Researcher: The target is the DUF3791 domain-containing protein from Cloacibacillus porcorum: MKIGYNFYEINTHYEEAGGVDRLEKKAEFVSSCIEAYKVRHAMKGADAANMFEKEGVLDYLIDGYDVLHTQSLEYVIDEIELYLKKRGAVR

The starting antibody Fv, numbered sequentially along its heavy (H:) and light (L:) chains, is: VH: EVQLQQSGAELVKAGASVKLSCPASGLTSTNYWMHWVKQRPEQGLEWIGRIYLGDGDTKFDPKFQGKATITADTSSNTAYLQLSSLTSEDTAVYYCARVQFGSLEYWGQGTTLTVSS VL: DIQMTQSSSSFSVSLGDRVTITCKATEDVGFRLAWYQQKPGSAPRLLISGASTLRTGVPSRFSGSGSGKDYTLSITSLQTEDVATYYCQQDLGSVVTFGGGTKLEIK

Predicted complex (target, then binder):
Amino acid sequence: MKIGYNFYEINTHYEEAGGVDRLEKKAEFVSSCIEAYKVRHAMKGADAANMFEKEGVLDYLIDGYDVLHTQSLEYVIDEIELYLKKRGAVR
Amino acid sequence: EVQLQQSGAELVKAGASVKLSCPASGLTSTNYWMHWVKQRPEQGLEWIGRIYLGDGDTKFDPKFQGKATITADTSSNTAYLQLSSLTSEDTAVYYCARVQFGSLEYWGQGTTLTVSS
Amino acid sequence: DIQMTQSSSSFSVSLGDRVTITCKATEDVGFRLAWYQQKPGSAPRLLISGASTLRTGVPSRFSGSGSGKDYTLSITSLQTEDVATYYCQQDLGSVVTFGGGTKLEIK
């Protein structure tokens, strides 16, 4: 899976407690969401990842990690779809 | 370090147009949103719109459609704000601001526009 | 469009005070809430993103909280450099909106 930005930069920027280990868990969560989204929408992985970066979905998932990662992927993909629709990025 | 070096102050007559620039330095990518924000003297912040430098996608507050045009030059990593049919209501400081990690992390110093009769 | 209301346009404050600034949204904005500080003659500075995430370099006396439509910026032990105007901002919708601002003034 290729993601459009460096998660080590994210950890430094947000000053994450737990450092690299917590960053790796967030990266795994984000990657899982990209994979699930691309499958539901029949997209190339790079296209899904680029759209997530452009429309702020990556930041949405990172900011909401503590809550969102406890939910099913189906629920999280539904939330991503609602977020994207609200922003006018998709119909 | 990312820096947004906005163009200098403008004094422009009512009825004319002006184009403000926001060249960005310290960037290695055009995959980001640049926003424009208006602030009239002693007033709050007012969002005008945004452009994604990578593909030119733009969004505006409906209040500025017809007034504002946002463009970008990806080769120079520069965003532009054009304002048409200037009136005294357009007298303000105009900021550009770049999104990083979901929020407006980097701000230019602002360009003061004064519209004279 | 989602509107943001800061009910107080100004507070008279003293150094060392605990200050609480509120922001109300017309719709649930979830995590898409940020707080900015602006001093006279300067551009705004991002303090809080994601409703509660303190940005790098922002003093720990600042904190953000809230969810749904109601959000709060708190400053504990106010310092001289904290005298400024504070704005909330949502970017959930395609149109971004700021609150009207809350100015802190020394008594």

Modeller: All structures and outcomes here come from computation, not experiment.

Researcher: If H:Y52→R/L:S94→A were adopted, would it be worth keeping?

Modeller: No, predicted binding declines sharply. H:Y52 originally rests against target K54, and L:S94 against target R87. The mutant cannot be placed reliably, so repulsion between the new arginine and K54 is only a possibility.

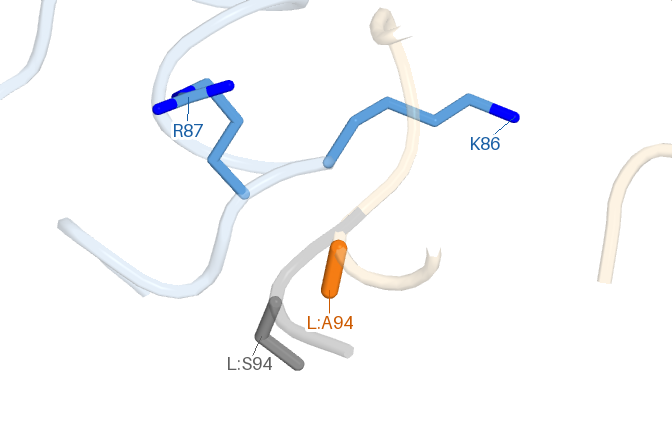
L:S94→A near target K86 and R87, with the old side chain gray, the new one orange and target residues blue. Here and below, any dashes link polar atoms that lie close in one sampled model; only those that persist from model to model count as bonds in the text.

Researcher: Does H:F101→G gain or lose affinity?

Modeller: Neither; predicted affinity is about unchanged. Glycine gives up this CDR-H3 ring's packing against target E9, I10, H13 and Y14, and the backbone hydrogen bond to Y14. The contacts don't explain why that costs so little.

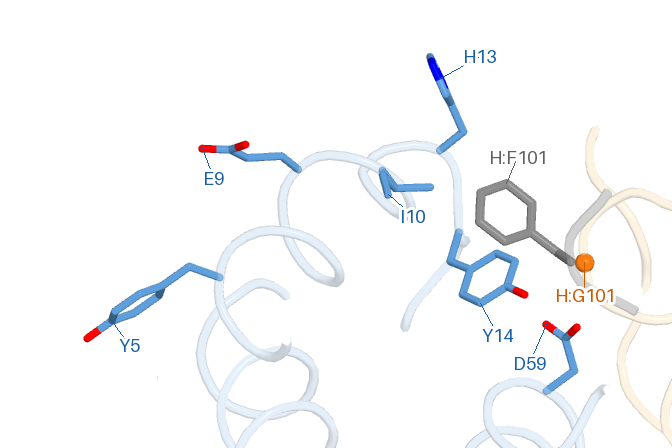
H:F101→G near target E9, I10, H13 and Y14.

Researcher: Would L:F31→L/L:G93→L raise or lower binding?

Modeller: Neither is expected. L:L31 loses the ring's contact with target D63 and G64, while L:L93 reaches target K86 and L:L92 lets go of it. Gains and losses may offset each other.

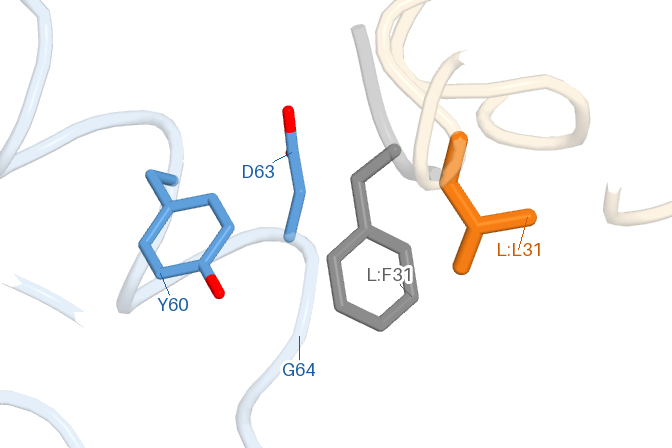
L:F31→L near target Y60, D63 and G64.

Researcher: Sort L:R32→Q/L:R55→I: stronger binder, weaker binder, or no change.

Modeller: No real change is predicted. L:Q32 keeps target Y83 but loses Y60, and L:I55 trades a hydrogen bond to target H13 for packing against Y14. New CDR-L2 hydrogen bonds to the target's backbone may compensate.

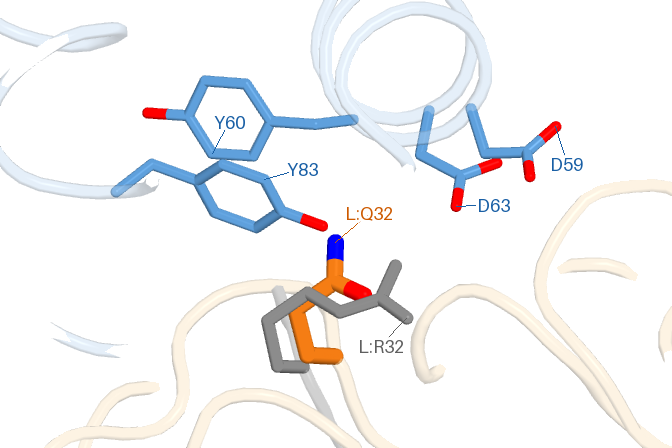
L:R32→Q near target Y60 and Y83.

Researcher: Would dropping L:G30→S/L:S94→V mean missing a better binder?

Modeller: Yes, it is predicted to bind better, and it succeeds the starting design as the reference. L:V94 in CDR-L3 stays against target R87 and adds a backbone-to-backbone hydrogen bond with K86, while L:S30 only grazes target Y60. Branched valine may steady the loop, though neither replacement is tested alone.

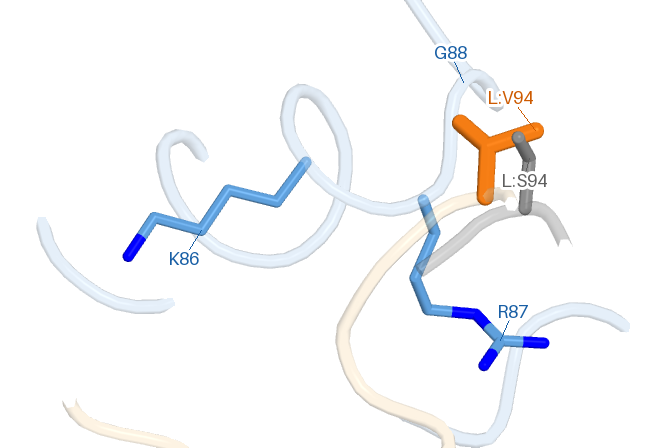
L:S94→V near target K86, R87 and G88.

Researcher: Would H:G102→K be worth keeping?

Modeller: No, modelled binding declines. Lysine retains the backbone bond to target D59, adds packing and forms a salt bridge with D63. However, L:V94 loses its bond to target K86 and L:F31 leaves target G64, so the added bulk may unsettle the light chain's fit.

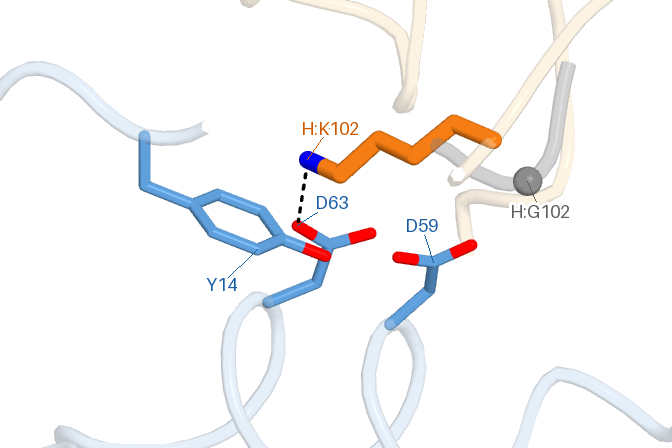
H:G102→K near target Y14, D59 and D63.

Researcher: Tell me whether H:R50→L/L:V94→I gains or loses affinity.

Modeller: It loses predicted affinity. Leucine removes a positive charge near target R87, which looks helpful, but the binder shifts and L:I94 lies against target K86 and V90 without the backbone bond. Either replacement could be responsible.

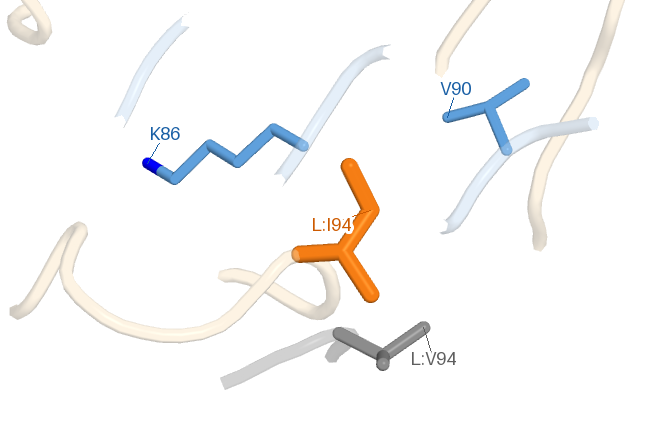
L:V94→I near target K86 and V90, with the old binder laid onto the new pose.

Researcher: Relative to the reference, would L:D28→Y raise or lower binding?

Modeller: Neither, by prediction. Aspartate and tyrosine both merely brush target K86, suggesting that this CDR-L1 position lies at the rim of the interface.

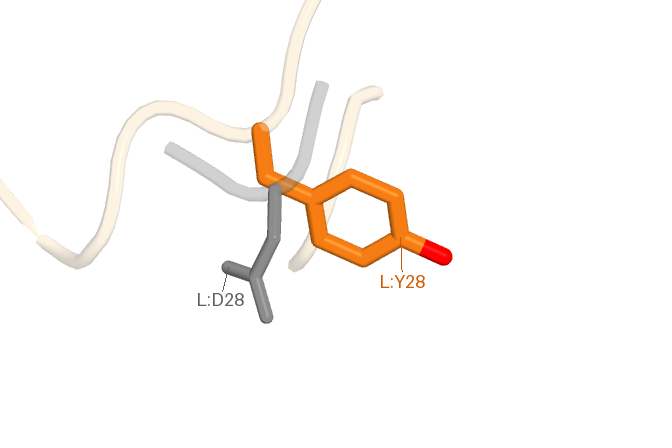
L:D28→Y, with no target residue close enough to draw.

Researcher: Is H:Y52→S stronger, weaker or unchanged?

Modeller: Much weaker, as modelled. Serine scarcely reaches target K54, and H:D57 also stops packing there. The CDR-H2 ring probably supports the lysine's hydrocarbon stem, positioning its charged tip for the binder's aspartates.

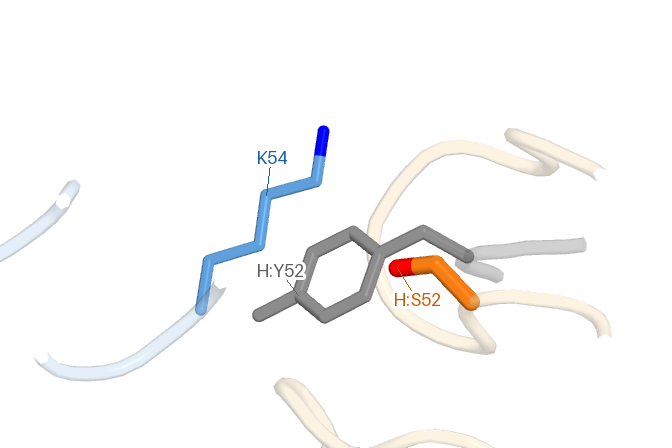
H:Y52→S near target K54.

Researcher: If I drop L:L92→Y, do I miss a better binder?

Modeller: Yes, computed binding improves, and this mutant becomes the reference. Tyrosine keeps leucine's contacts with target Y83 and K86 and extends to Y60. A larger aromatic side chain plausibly suits this pair of tyrosines; H:F101 also gains contacts elsewhere.

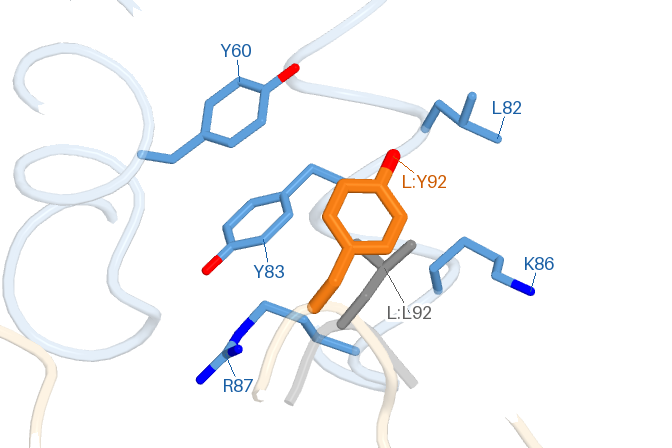
L:L92→Y near target Y60, Y83 and K86.

Researcher: Would H:W33→D/H:Y52→E be worth adopting?

Modeller: No, predicted binding falls steeply. Both rings that lie against target K54 disappear, including the tryptophan that bonds to its backbone, and no dependable pose emerges. Complementary charge apparently cannot substitute for aromatic packing.

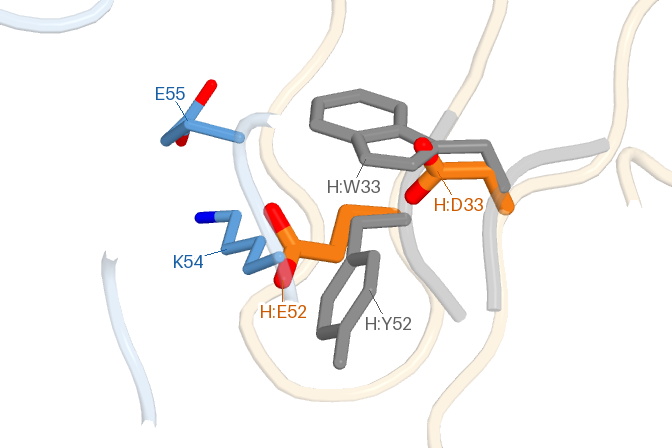
H:W33→D/H:Y52→E near target K54 and E55, with the mutant laid onto the earlier pose.

Researcher: Does H:F101→Q/L:G93→E gain or lose affinity?

Modeller: It gains predicted affinity and becomes the reference. H:Q101 leaves target E9 and I10 but stays against H13 and Y14, hydrogen bonding to the H13 backbone. L:E93 packs against target K86, which glycine hardly reached. Its negative charge may suit that lysine, but the two contributions cannot be separated.

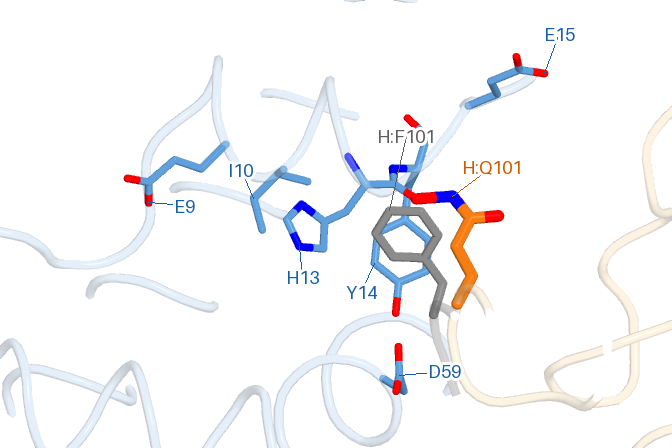
H:F101→Q near target E9, I10, H13 and Y14.

Researcher: Would you expect H:D57→N/H:K59→L to raise or lower binding?

Modeller: I expect it to lower binding. Neutral H:N57 loses the salt bridge and packing with target K54, while H:K59 has little contact to lose. The missing bridge is the likelier cause, though it isn't isolated.

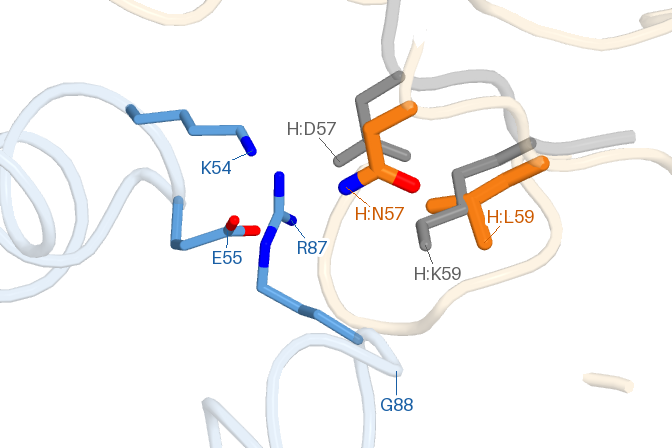
H:D57→N/H:K59→L near target K54, E55 and R87.

Researcher: Which bin takes L:R32→K/L:Y92→L: stronger, weaker or no change?

Modeller: Weaker, by prediction. In the reference, L:R32 lies against target D59, Y60 and Y83 and forms a salt bridge with D63; lysine keeps only Y83, perhaps for want of arginine's broad, flat tip. L:L92 still meets target Y83 and K86 but reverses an earlier improvement, so both may contribute.

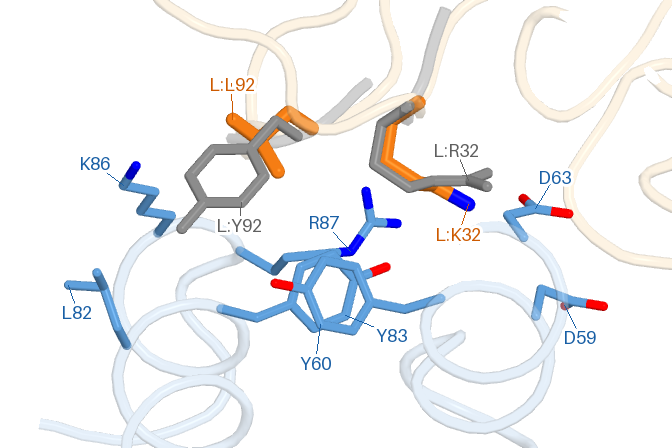
L:R32→K/L:Y92→L near target Y60, D63, Y83 and K86.

Researcher: Would dropping H:Y52→H/L:F31→L mean missing a better binder?

Modeller: No, it is predicted to bind about the same, so the reference stays. Histidine preserves the packing against target K54, consistent with a ring being what matters. L:L31 largely leaves target D63, G64 and V67 at little apparent cost.

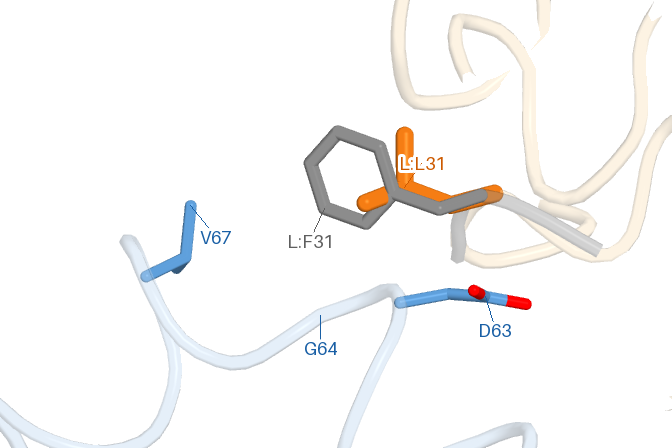
L:F31→L near target D63, G64 and V67.

Researcher: If H:R50→Q/L:R32→S were adopted, would it be worth keeping?

Modeller: No, computed binding declines greatly. Short L:S32 loses the salt bridge to target D63 and only skims Y60 and Y83, while H:Q50 makes no lasting contact. Losing the L:R32 network plausibly hurts, but the heavy-chain replacement may too.

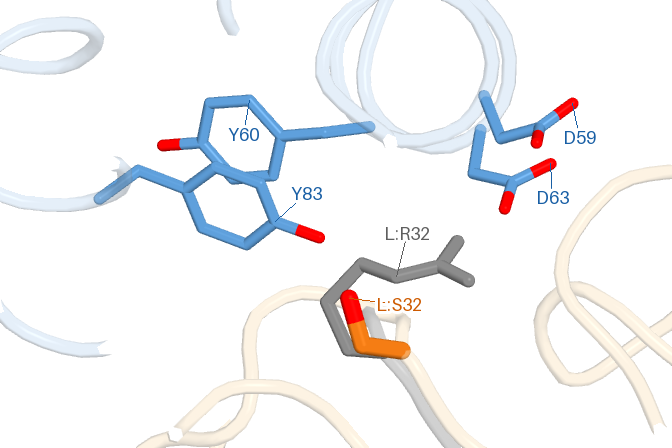
L:R32→S near target D59, Y60, D63 and Y83.

Researcher: Which design is best overall?

Modeller: The one carrying H:F101→Q/L:G30→S/L:L92→Y/L:G93→E/L:S94→V, predicted to bind far better than the start: VH: EVQLQQSGAELVKAGASVKLSCPASGLTSTNYWMHWVKQRPEQGLEWIGRIYLGDGDTKFDPKFQGKATITADTSSNTAYLQLSSLTSEDTAVYYCARVQQGSLEYWGQGTTLTVSS VL: DIQMTQSSSSFSVSLGDRVTITCKATEDVSFRLAWYQQKPGSAPRLLISGASTLRTGVPSRFSGSGSGKDYTLSITSLQTEDVATYYCQQDYEVVVTFGGGTKLEIK

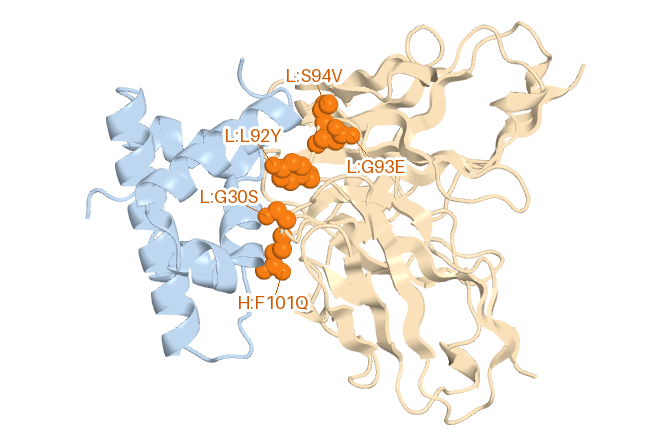
The final complex, with the target pale blue, the binder pale orange and side chains that differ from the start as orange spheres.

Researcher: What does this target want from a binder?

Modeller: The predictions favor surrounding target K54 with both rings and acids: H:W33, tyrosine or histidine at H:52, and H:D55 and H:D57. Along target Y83, K86 and R87, they favor aromatic L:Y92. L:E93 and L:V94 also fit there, as does polar H:Q101 beside target H13, though each arrives with a second replacement. Arginine at L:32 is preferred once it bridges to target D63; glutamine is tolerated in an earlier pairing.

They disfavor small or charged residues at H:52 and lysine in place of H:G102. Paired mutants also caution against neutralizing H:D57 or replacing H:R50, despite the like charge beside each. L:28 and L:31 appear more forgiving.